# Nanobody variants against a DUF960 domain-containing protein

The target is a DUF960 domain-containing protein from Eubacteriales.

Target sequence: MFDKERYITRGIMEQINPLIYLILWEMLDEKDVEEKDYLQVFDLKISEEEEGLQEIIHTQEKYNNSMKFYTNFGVNAKVYVIDTGESETMFLEGEL

Starting nanobody, numbered sequentially along the chain: EVQLVESGGGLVQAGGSLRLSCVASGINLENDWSAWYRQPPGNERDWVATILNEDTAYADSVKGRFTVSRDNAKNTLYLQMNSLEPEDTATYYCWDRPNDIWGQGTLVTVSS

Co-folded model of the target and the binder:
Amino acid sequence: MFDKERYITRGIMEQINPLIYLILWEMLDEKDVEEKDYLQVFDLKISEEEEGLQEIIHTQEKYNNSMKFYTNFGVNAKVYVIDTGESETMFLEGEL
Amino acid sequence: EVQLVESGGGLVQAGGSLRLSCVASGINLENDWSAWYRQPPGNERDWVATILNEDTAYADSVKGRFTVSRDNAKNTLYLQMNSLEPEDTATYYCWDRPNDIWGQGTLVTVSS
Repeated sequence: MFDKERYITRGIMEQINPLIYLILWEMLDEKDVEEKDYLQVFDLKISEEEEGLQEIIHTQEKYNNSMKFYTNFGVNAKVYVIDTGESETMFLEGEL
Repeated sequence: EVQLVESGGGLVQAGGSLRLSCVASGINLENDWSAWYRQPPGNERDWVATILNEDTAYADSVKGRFTVSRDNAKNTLYLQMNSLEPEDTATYYCWDRPNDIWGQGTLVTVSS
């Protein structure tokens, strides 16, 4: 899984800064993930306590990881990546 | 031949500043996702800062002190490091994501 052509939806393209969604792809490709589920979940939160701090929590059934960084282009969103057998698609919660 | 070459490292007192350079040849850095990483002595390589077009992101440990930038005319990535602390001591590497290429690194030593 996750060895196919990659796509993003119009929702991702319009609402998620490219620097951020590229980070999501890198987190998915992290070598410490031994088994990838067909569904990957990313919870993106802008910190209410620190200006400019973006948090990302990446989960799948048997794996949890997180990343934090400062950017002026942060977003609150829940993002999914799904392996459909033909392609890998990143989309927003509620889009599909 | 594709190559990234870092320079600008050295010994500096705490509170000081350095500017690191990463000159690319054989590839064009314009609009690339490029980053700076650092490896403290005896530790793993840690992410420091990323630039994509004009958008930037920074690790918590360097926020407000470091600035990543790129000069497209010189095909050079920069890391401006201000208010340096002993904990910033590391070998600094540049990385260009589309080409998956690293520089050789430049050593920064911050003394108290």

All structures and binding changes described here come from computational prediction, not from measurement.

## L52M

L52M, in the binder's CDR2, gives a poorer predicted binder than the starting design, which remains the current lead. Neither sequence is placed reliably on the target, so contacts cannot explain the difference.

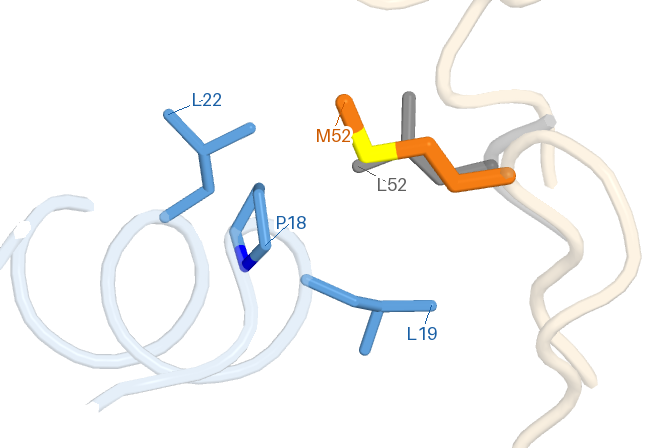
L52M is shown near target P18, L19 and L22, with the old side chain gray, the new one orange and target residues blue. Dashes in these pictures mark polar contacts in a single prediction; a bond that most other predictions lack is treated as absent in the text.

## W33F

W33F, in CDR1, greatly improves predicted binding and becomes the current lead. A defined binding mode emerges, with binder F33 resting against the target's helical residues L19, L22 and I23. A phenyl ring suits this aliphatic patch, and may fit where the larger indole does not.

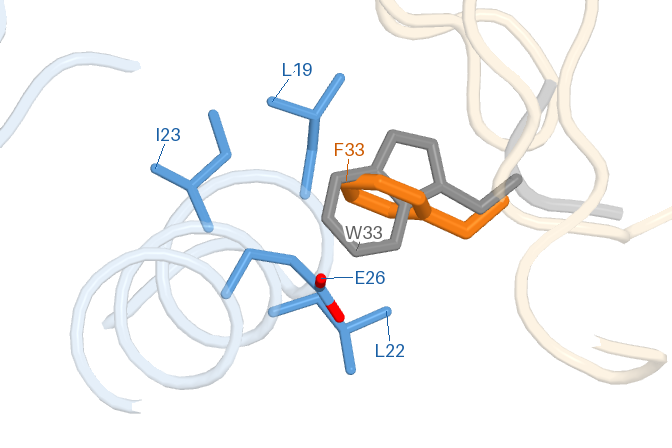
W33F is shown with target L19, L22, I23 and E26.

## L29I + L52M + D55A

L29I + L52M + D55A is favored by the calculation, and all three mutations are carried forward. Binder I29, like the leucine before it, makes no consistent target contact. M52 keeps the leucine's contacts with target P18 and L19 and also reaches L22. A55 gives up the aspartate's hydrogen bond to target N17, but adds L19 to an existing contact with F73.

Nearby, the backbones of binder E54 and T56 gain hydrogen bonds to target N72, and E54 meets F73, while binder A57 leaves L19. Removing a charge beside hydrophobic residues may help CDR2 settle, but no mutation can be credited individually.

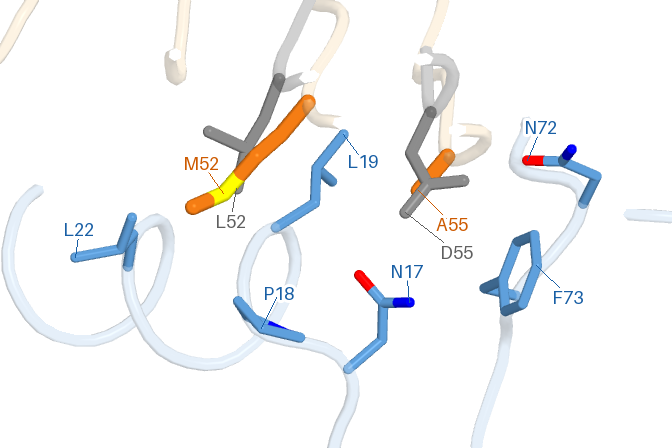
D55A and L52M are shown with target N17, P18, L19, L22, N72 and F73.

## T50W + R97A

With T50W + R97A, predicted binding falls sharply, and the model no longer settles on a pose. In the current lead, T50 of CDR2 touches target L19, and R97 of CDR3 lies against target E26 in a salt bridge, despite the like charge of target R6 nearby. Alanine cannot form that ion pair and tryptophan may crowd the helix, so either could be responsible.

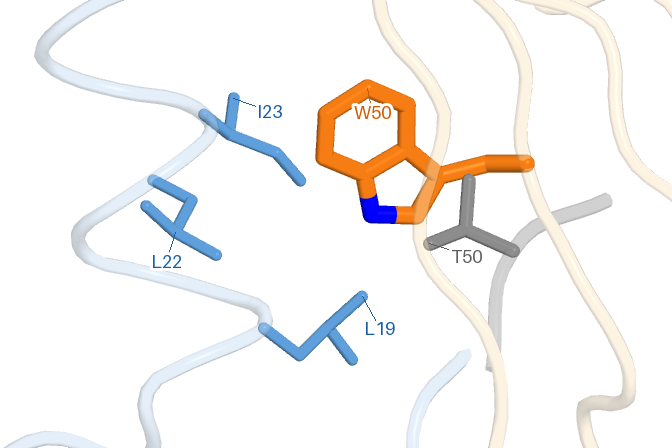
T50W is shown with target L19, L22 and I23.

## F33N + Y58S

F33N + Y58S is inferior to the current lead by the score. Binder N33 only grazes target L22, where phenylalanine covered L19, L22 and I23. S58, in CDR2, preserves the main-chain hydrogen bond to target Y70, but framework residues D60 and K63 lose their contacts with that tyrosine. Binder A57 regains L19. Reduced hydrophobic burial is a plausible cause, though both mutations may contribute.

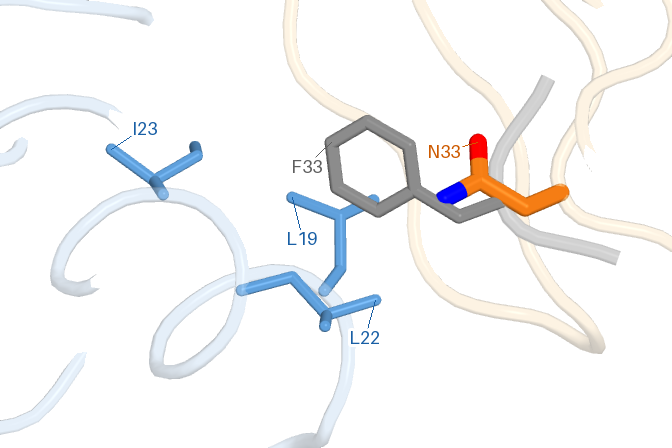
F33N is shown with target L19, L22 and I23.

## F33Y + I51L + R97S

The calculation strongly disfavors F33Y + I51L + R97S, and no reliable complex results. Tyrosine brings a hydroxyl to the nonpolar patch under binder F33, and serine removes the charge that pairs with target E26. I51, in CDR2, has only marginal contact with target L19 in the current lead. The three effects cannot be separated.

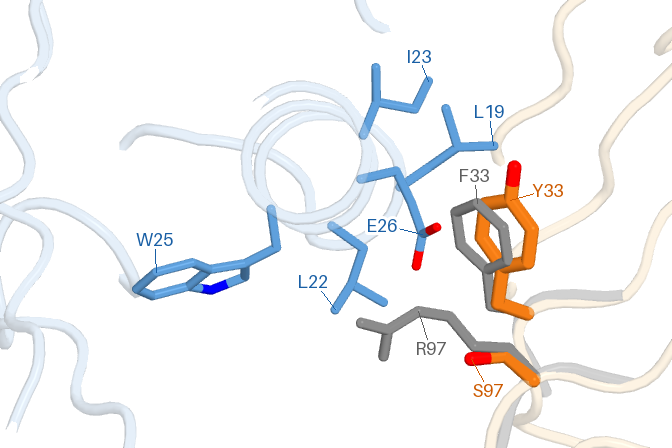
F33Y and R97S, laid onto the earlier design's pose, are shown with target L19, L22, I23, W25 and E26.

## F33L + A57F + R97K

F33L + A57F + R97K is a much poorer predicted binder, with no dependable placement. Leucine keeps position 33 hydrophobic, and lysine keeps position 97 positive. The least conservative change is at binder A57, whose methyl group sits against F69 on a target strand and may occupy a space too small for a ring.

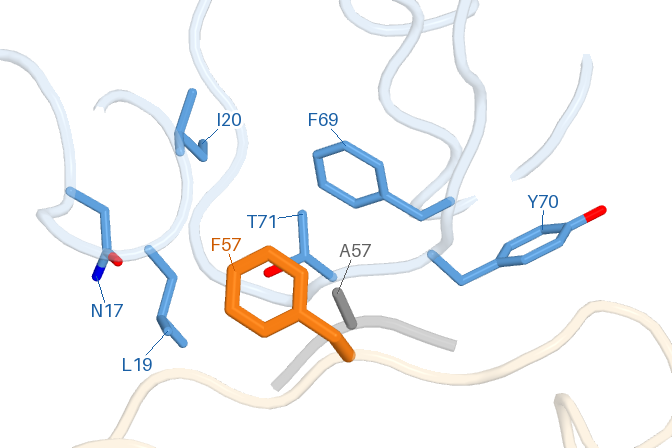
A57F is shown with target N17, L19, I20, F69, Y70 and T71.

## E54V + Y58L + R97N

Predicted binding is greatly reduced by E54V + Y58L + R97N, and the pose becomes uncertain. In the current lead, binder E54 touches target F73 and bonds through its backbone to N72, while Y58 bonds through its backbone to target Y70. Such bonds could in principle survive substitution, whereas neutral N97 cannot keep the salt bridge to E26. That loss is a candidate cause, but it is not isolated.

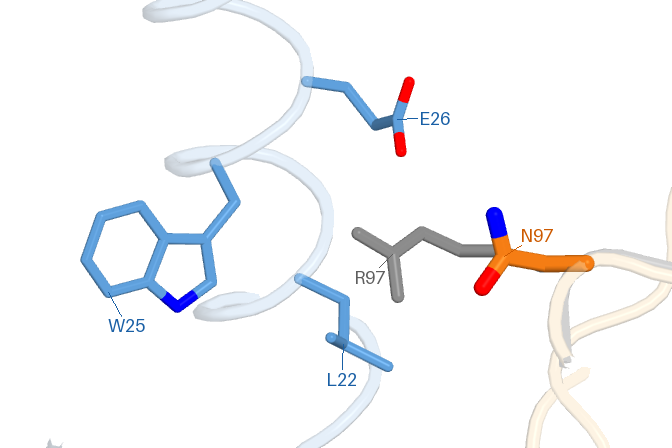
R97N, laid onto the earlier design's pose, is shown with target L22, W25 and E26.

## T56G + R97L

T56G + R97L scores far below the current lead and lacks a well-defined complex. Binder T56 hydrogen-bonds to target T71 and N72 through its backbone, and to N72 through its side chain. Glycine removes the hydroxyl and may loosen CDR2, while leucine offers target E26 no complementary charge.

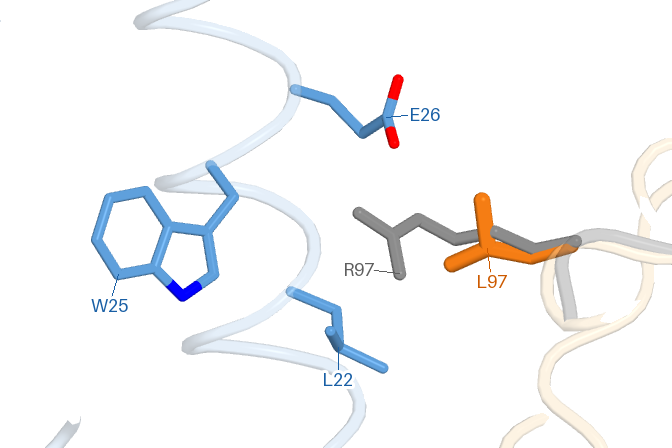
R97L, laid onto the earlier design's pose, is shown with target L22, W25 and E26.

## A57P

A57P alone is heavily disfavored by the calculation, leaving the binder without a trustworthy pose. The original alanine contacts target F69 and lies between binder T56 and Y58, both of which bond to the target through their backbones. Proline's ring may distort this stretch or fit poorly beside F69.

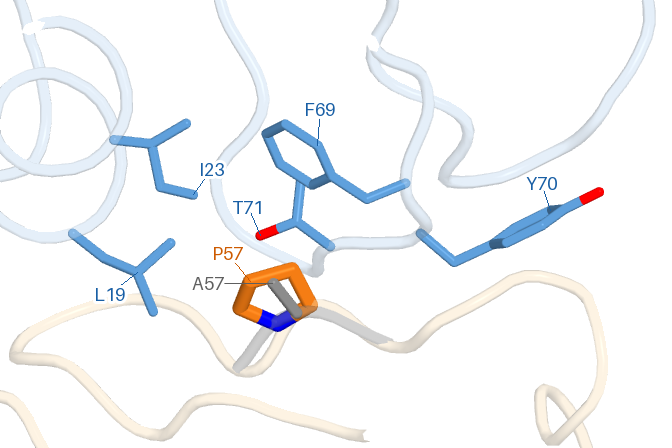
A57P, laid onto the earlier design's pose, is shown with target L19, I23, F69, Y70 and T71.

## Y58K + R97K

Y58K + R97K makes a poorer predicted binder. Binder K58 retains the main-chain bond to target Y70. K97 retains the salt bridge to target E26 and avoids the close approach to R6, but loses arginine's additional packing against E26. Charge alone may not fully replace arginine, although the loss of the binder's Y58 ring could also account for the decline.

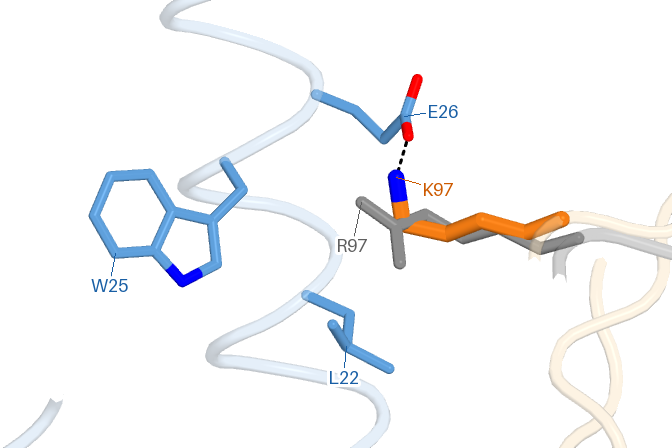
R97K is shown with target L22, W25 and E26.

## A57S

A57S is markedly inferior by the score. The binder adopts a different pose, in which S57 touches and hydrogen-bonds to target T71 and also bonds to the N72 backbone, in place of alanine's contact with F69. Serine is scarcely larger than alanine, so the result suggests that polarity is unwelcome here, even when it brings new hydrogen bonds.

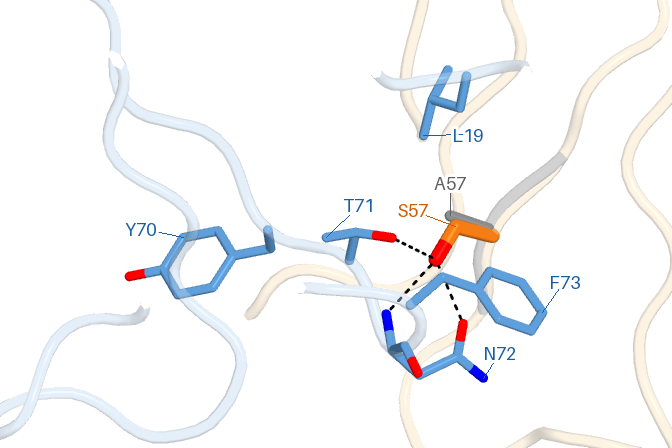
A57S, with the old binder laid onto the new pose, is shown with target L19, Y70, T71, N72 and F73.

## A57S + Y58P

For A57S + Y58P, predicted binding drops steeply and no clear pose is found. Serine at binder position 57 is already costly alone. Proline, which lacks an amide hydrogen, may further disturb the main-chain pairing with target Y70.

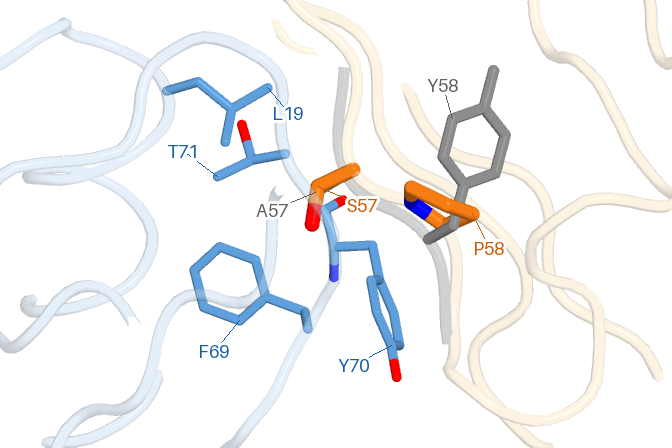
A57S and Y58P, laid onto the earlier design's pose, are shown with target L19, F69, Y70 and T71.

## F33H + T50N + Y58F

F33H + T50N + Y58F is strongly disfavored, and its position on the target is unresolved. Binder F33 and T50 both contact target L19 in the current lead, so histidine and asparagine make that contact surface more polar. This seems a likelier cause than Y58F, which removes only a hydroxyl, but the variant does not distinguish them.

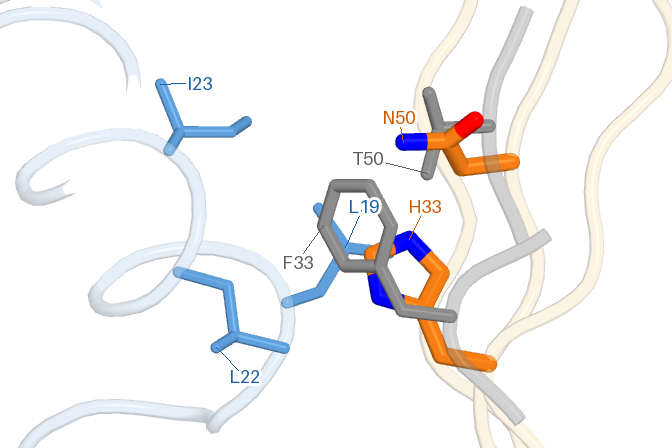
F33H and T50N are shown with target L19, L22 and I23.

## F33L + A55R + A57F

F33L + A55R + A57F is far inferior by the score, with no credible docking. Arginine puts a long, charged side chain where binder A55 meets target L19 and F73. The variant also shares F33L and A57F with an earlier, heavily disfavored one, so the arginine need not be the cause.

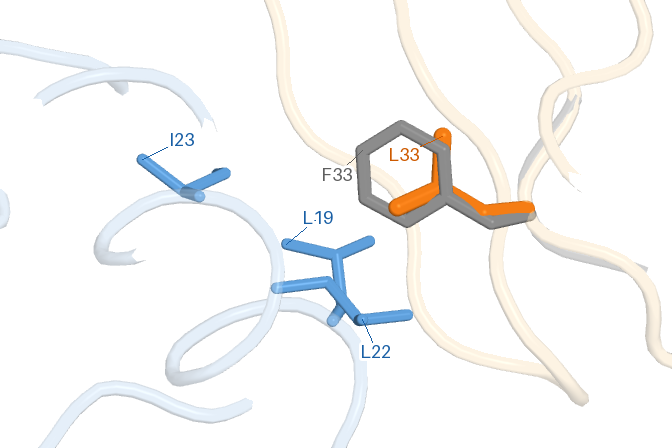
F33L, laid onto the earlier design's pose, is shown with target L19, L22 and I23.

## S34L + A59T

S34L + A59T is a better predicted binder and becomes the current lead. Neither binder position, 34 in CDR1 or 59 in CDR2, contacts the target consistently before or after mutation. Elsewhere, W95 of CDR3 gains a contact with target E26. The benefit may be indirect, through the way the loops are supported, but the contacts do not establish this.

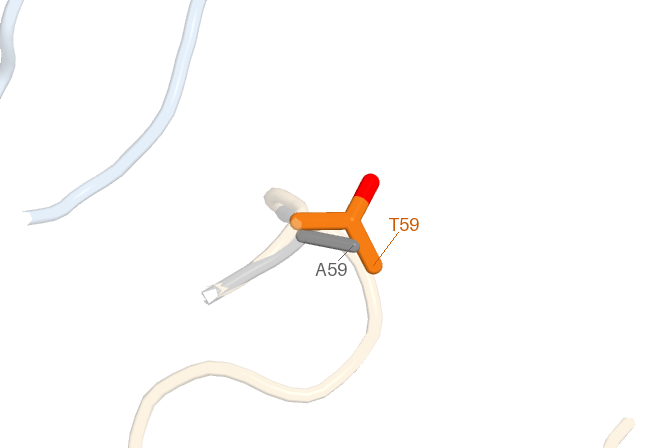
A59T is shown, with no target residue close enough to be drawn.

## T50R

T50R leaves predicted binding essentially unchanged and is not carried forward. Binder R50 trades threonine's contact with target L19 for one with I23 and a salt bridge to E26. Binder R97 moves clear of target R6, touches L22 and hydrogen-bonds to its backbone. However, binder W47 loses target M67, and W95 loses E26. Gains and losses appear to cancel.

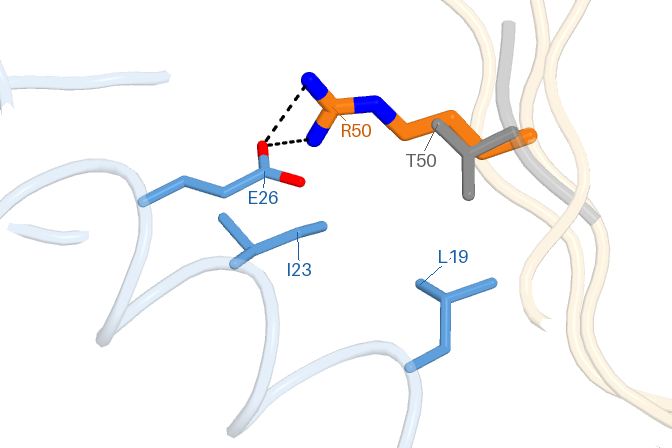
T50R is shown with target L19, I23 and E26.

## A57V

With A57V, predicted binding is much reduced and the complex is no longer well defined. Valine is nonpolar like the alanine that touches target F69, but it is branched and larger. Together with the serine and proline results, this suggests a tight site that favors a simple methyl group.

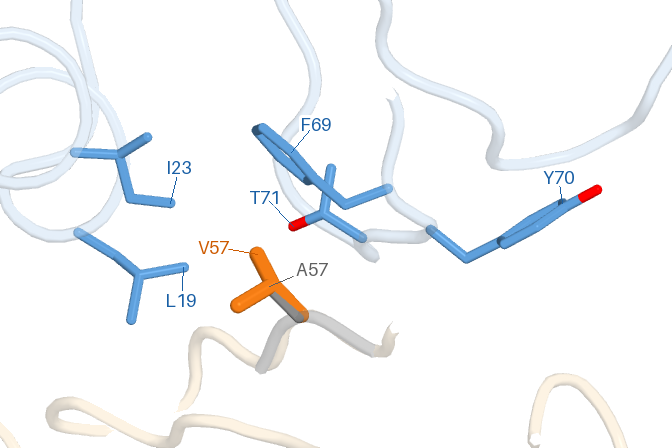
A57V is shown with target L19, I23, F69, Y70 and T71.

## Final design and target preferences

The best design overall carries L29I + W33F + S34L + L52M + D55A + A59T. It is a far better predicted binder than the starting nanobody, although its modelled interface is only moderately confident.

Final sequence: EVQLVESGGGLVQAGGSLRLSCVASGINIENDFLAWYRQPPGNERDWVATIMNEATAYTDSVKGRFTVSRDNAKNTLYLQMNSLEPEDTATYYCWDRPNDIWGQGTLVTVSS

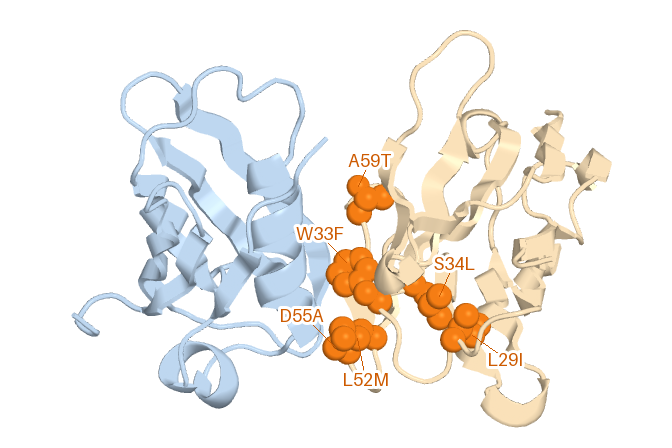
The whole final complex is shown with the target pale blue, the binder pale orange and side chains that differ from the start as orange spheres.

The predictions favor hydrophobic coverage of the target helix at P18, L19, L22 and I23. Phenylalanine at binder position 33 has the clearest support, with M52 and A55 alongside it, the latter also reaching target F73. Position 50 accepts threonine against L19 or arginine paired with E26.

Along the target's strand and adjoining loop, the favored binder makes backbone hydrogen bonds from E54, T56 and Y58 to target Y70, T71 and N72. It also places a small, nonpolar alanine at position 57 against F69. Framework W47 covers target M67 and F69, while D60 and K63 meet Y70.

At target E26, the favored arrangement is a salt bridge from binder R97, with W95 beside it. Every variant replacing R97 is disfavored, though each also carries other mutations.

The predictions argue most directly against tryptophan at position 33 and against serine, proline or valine at position 57. With less certainty, they disfavor polar residues at position 33 and loss of the positive charge at position 97.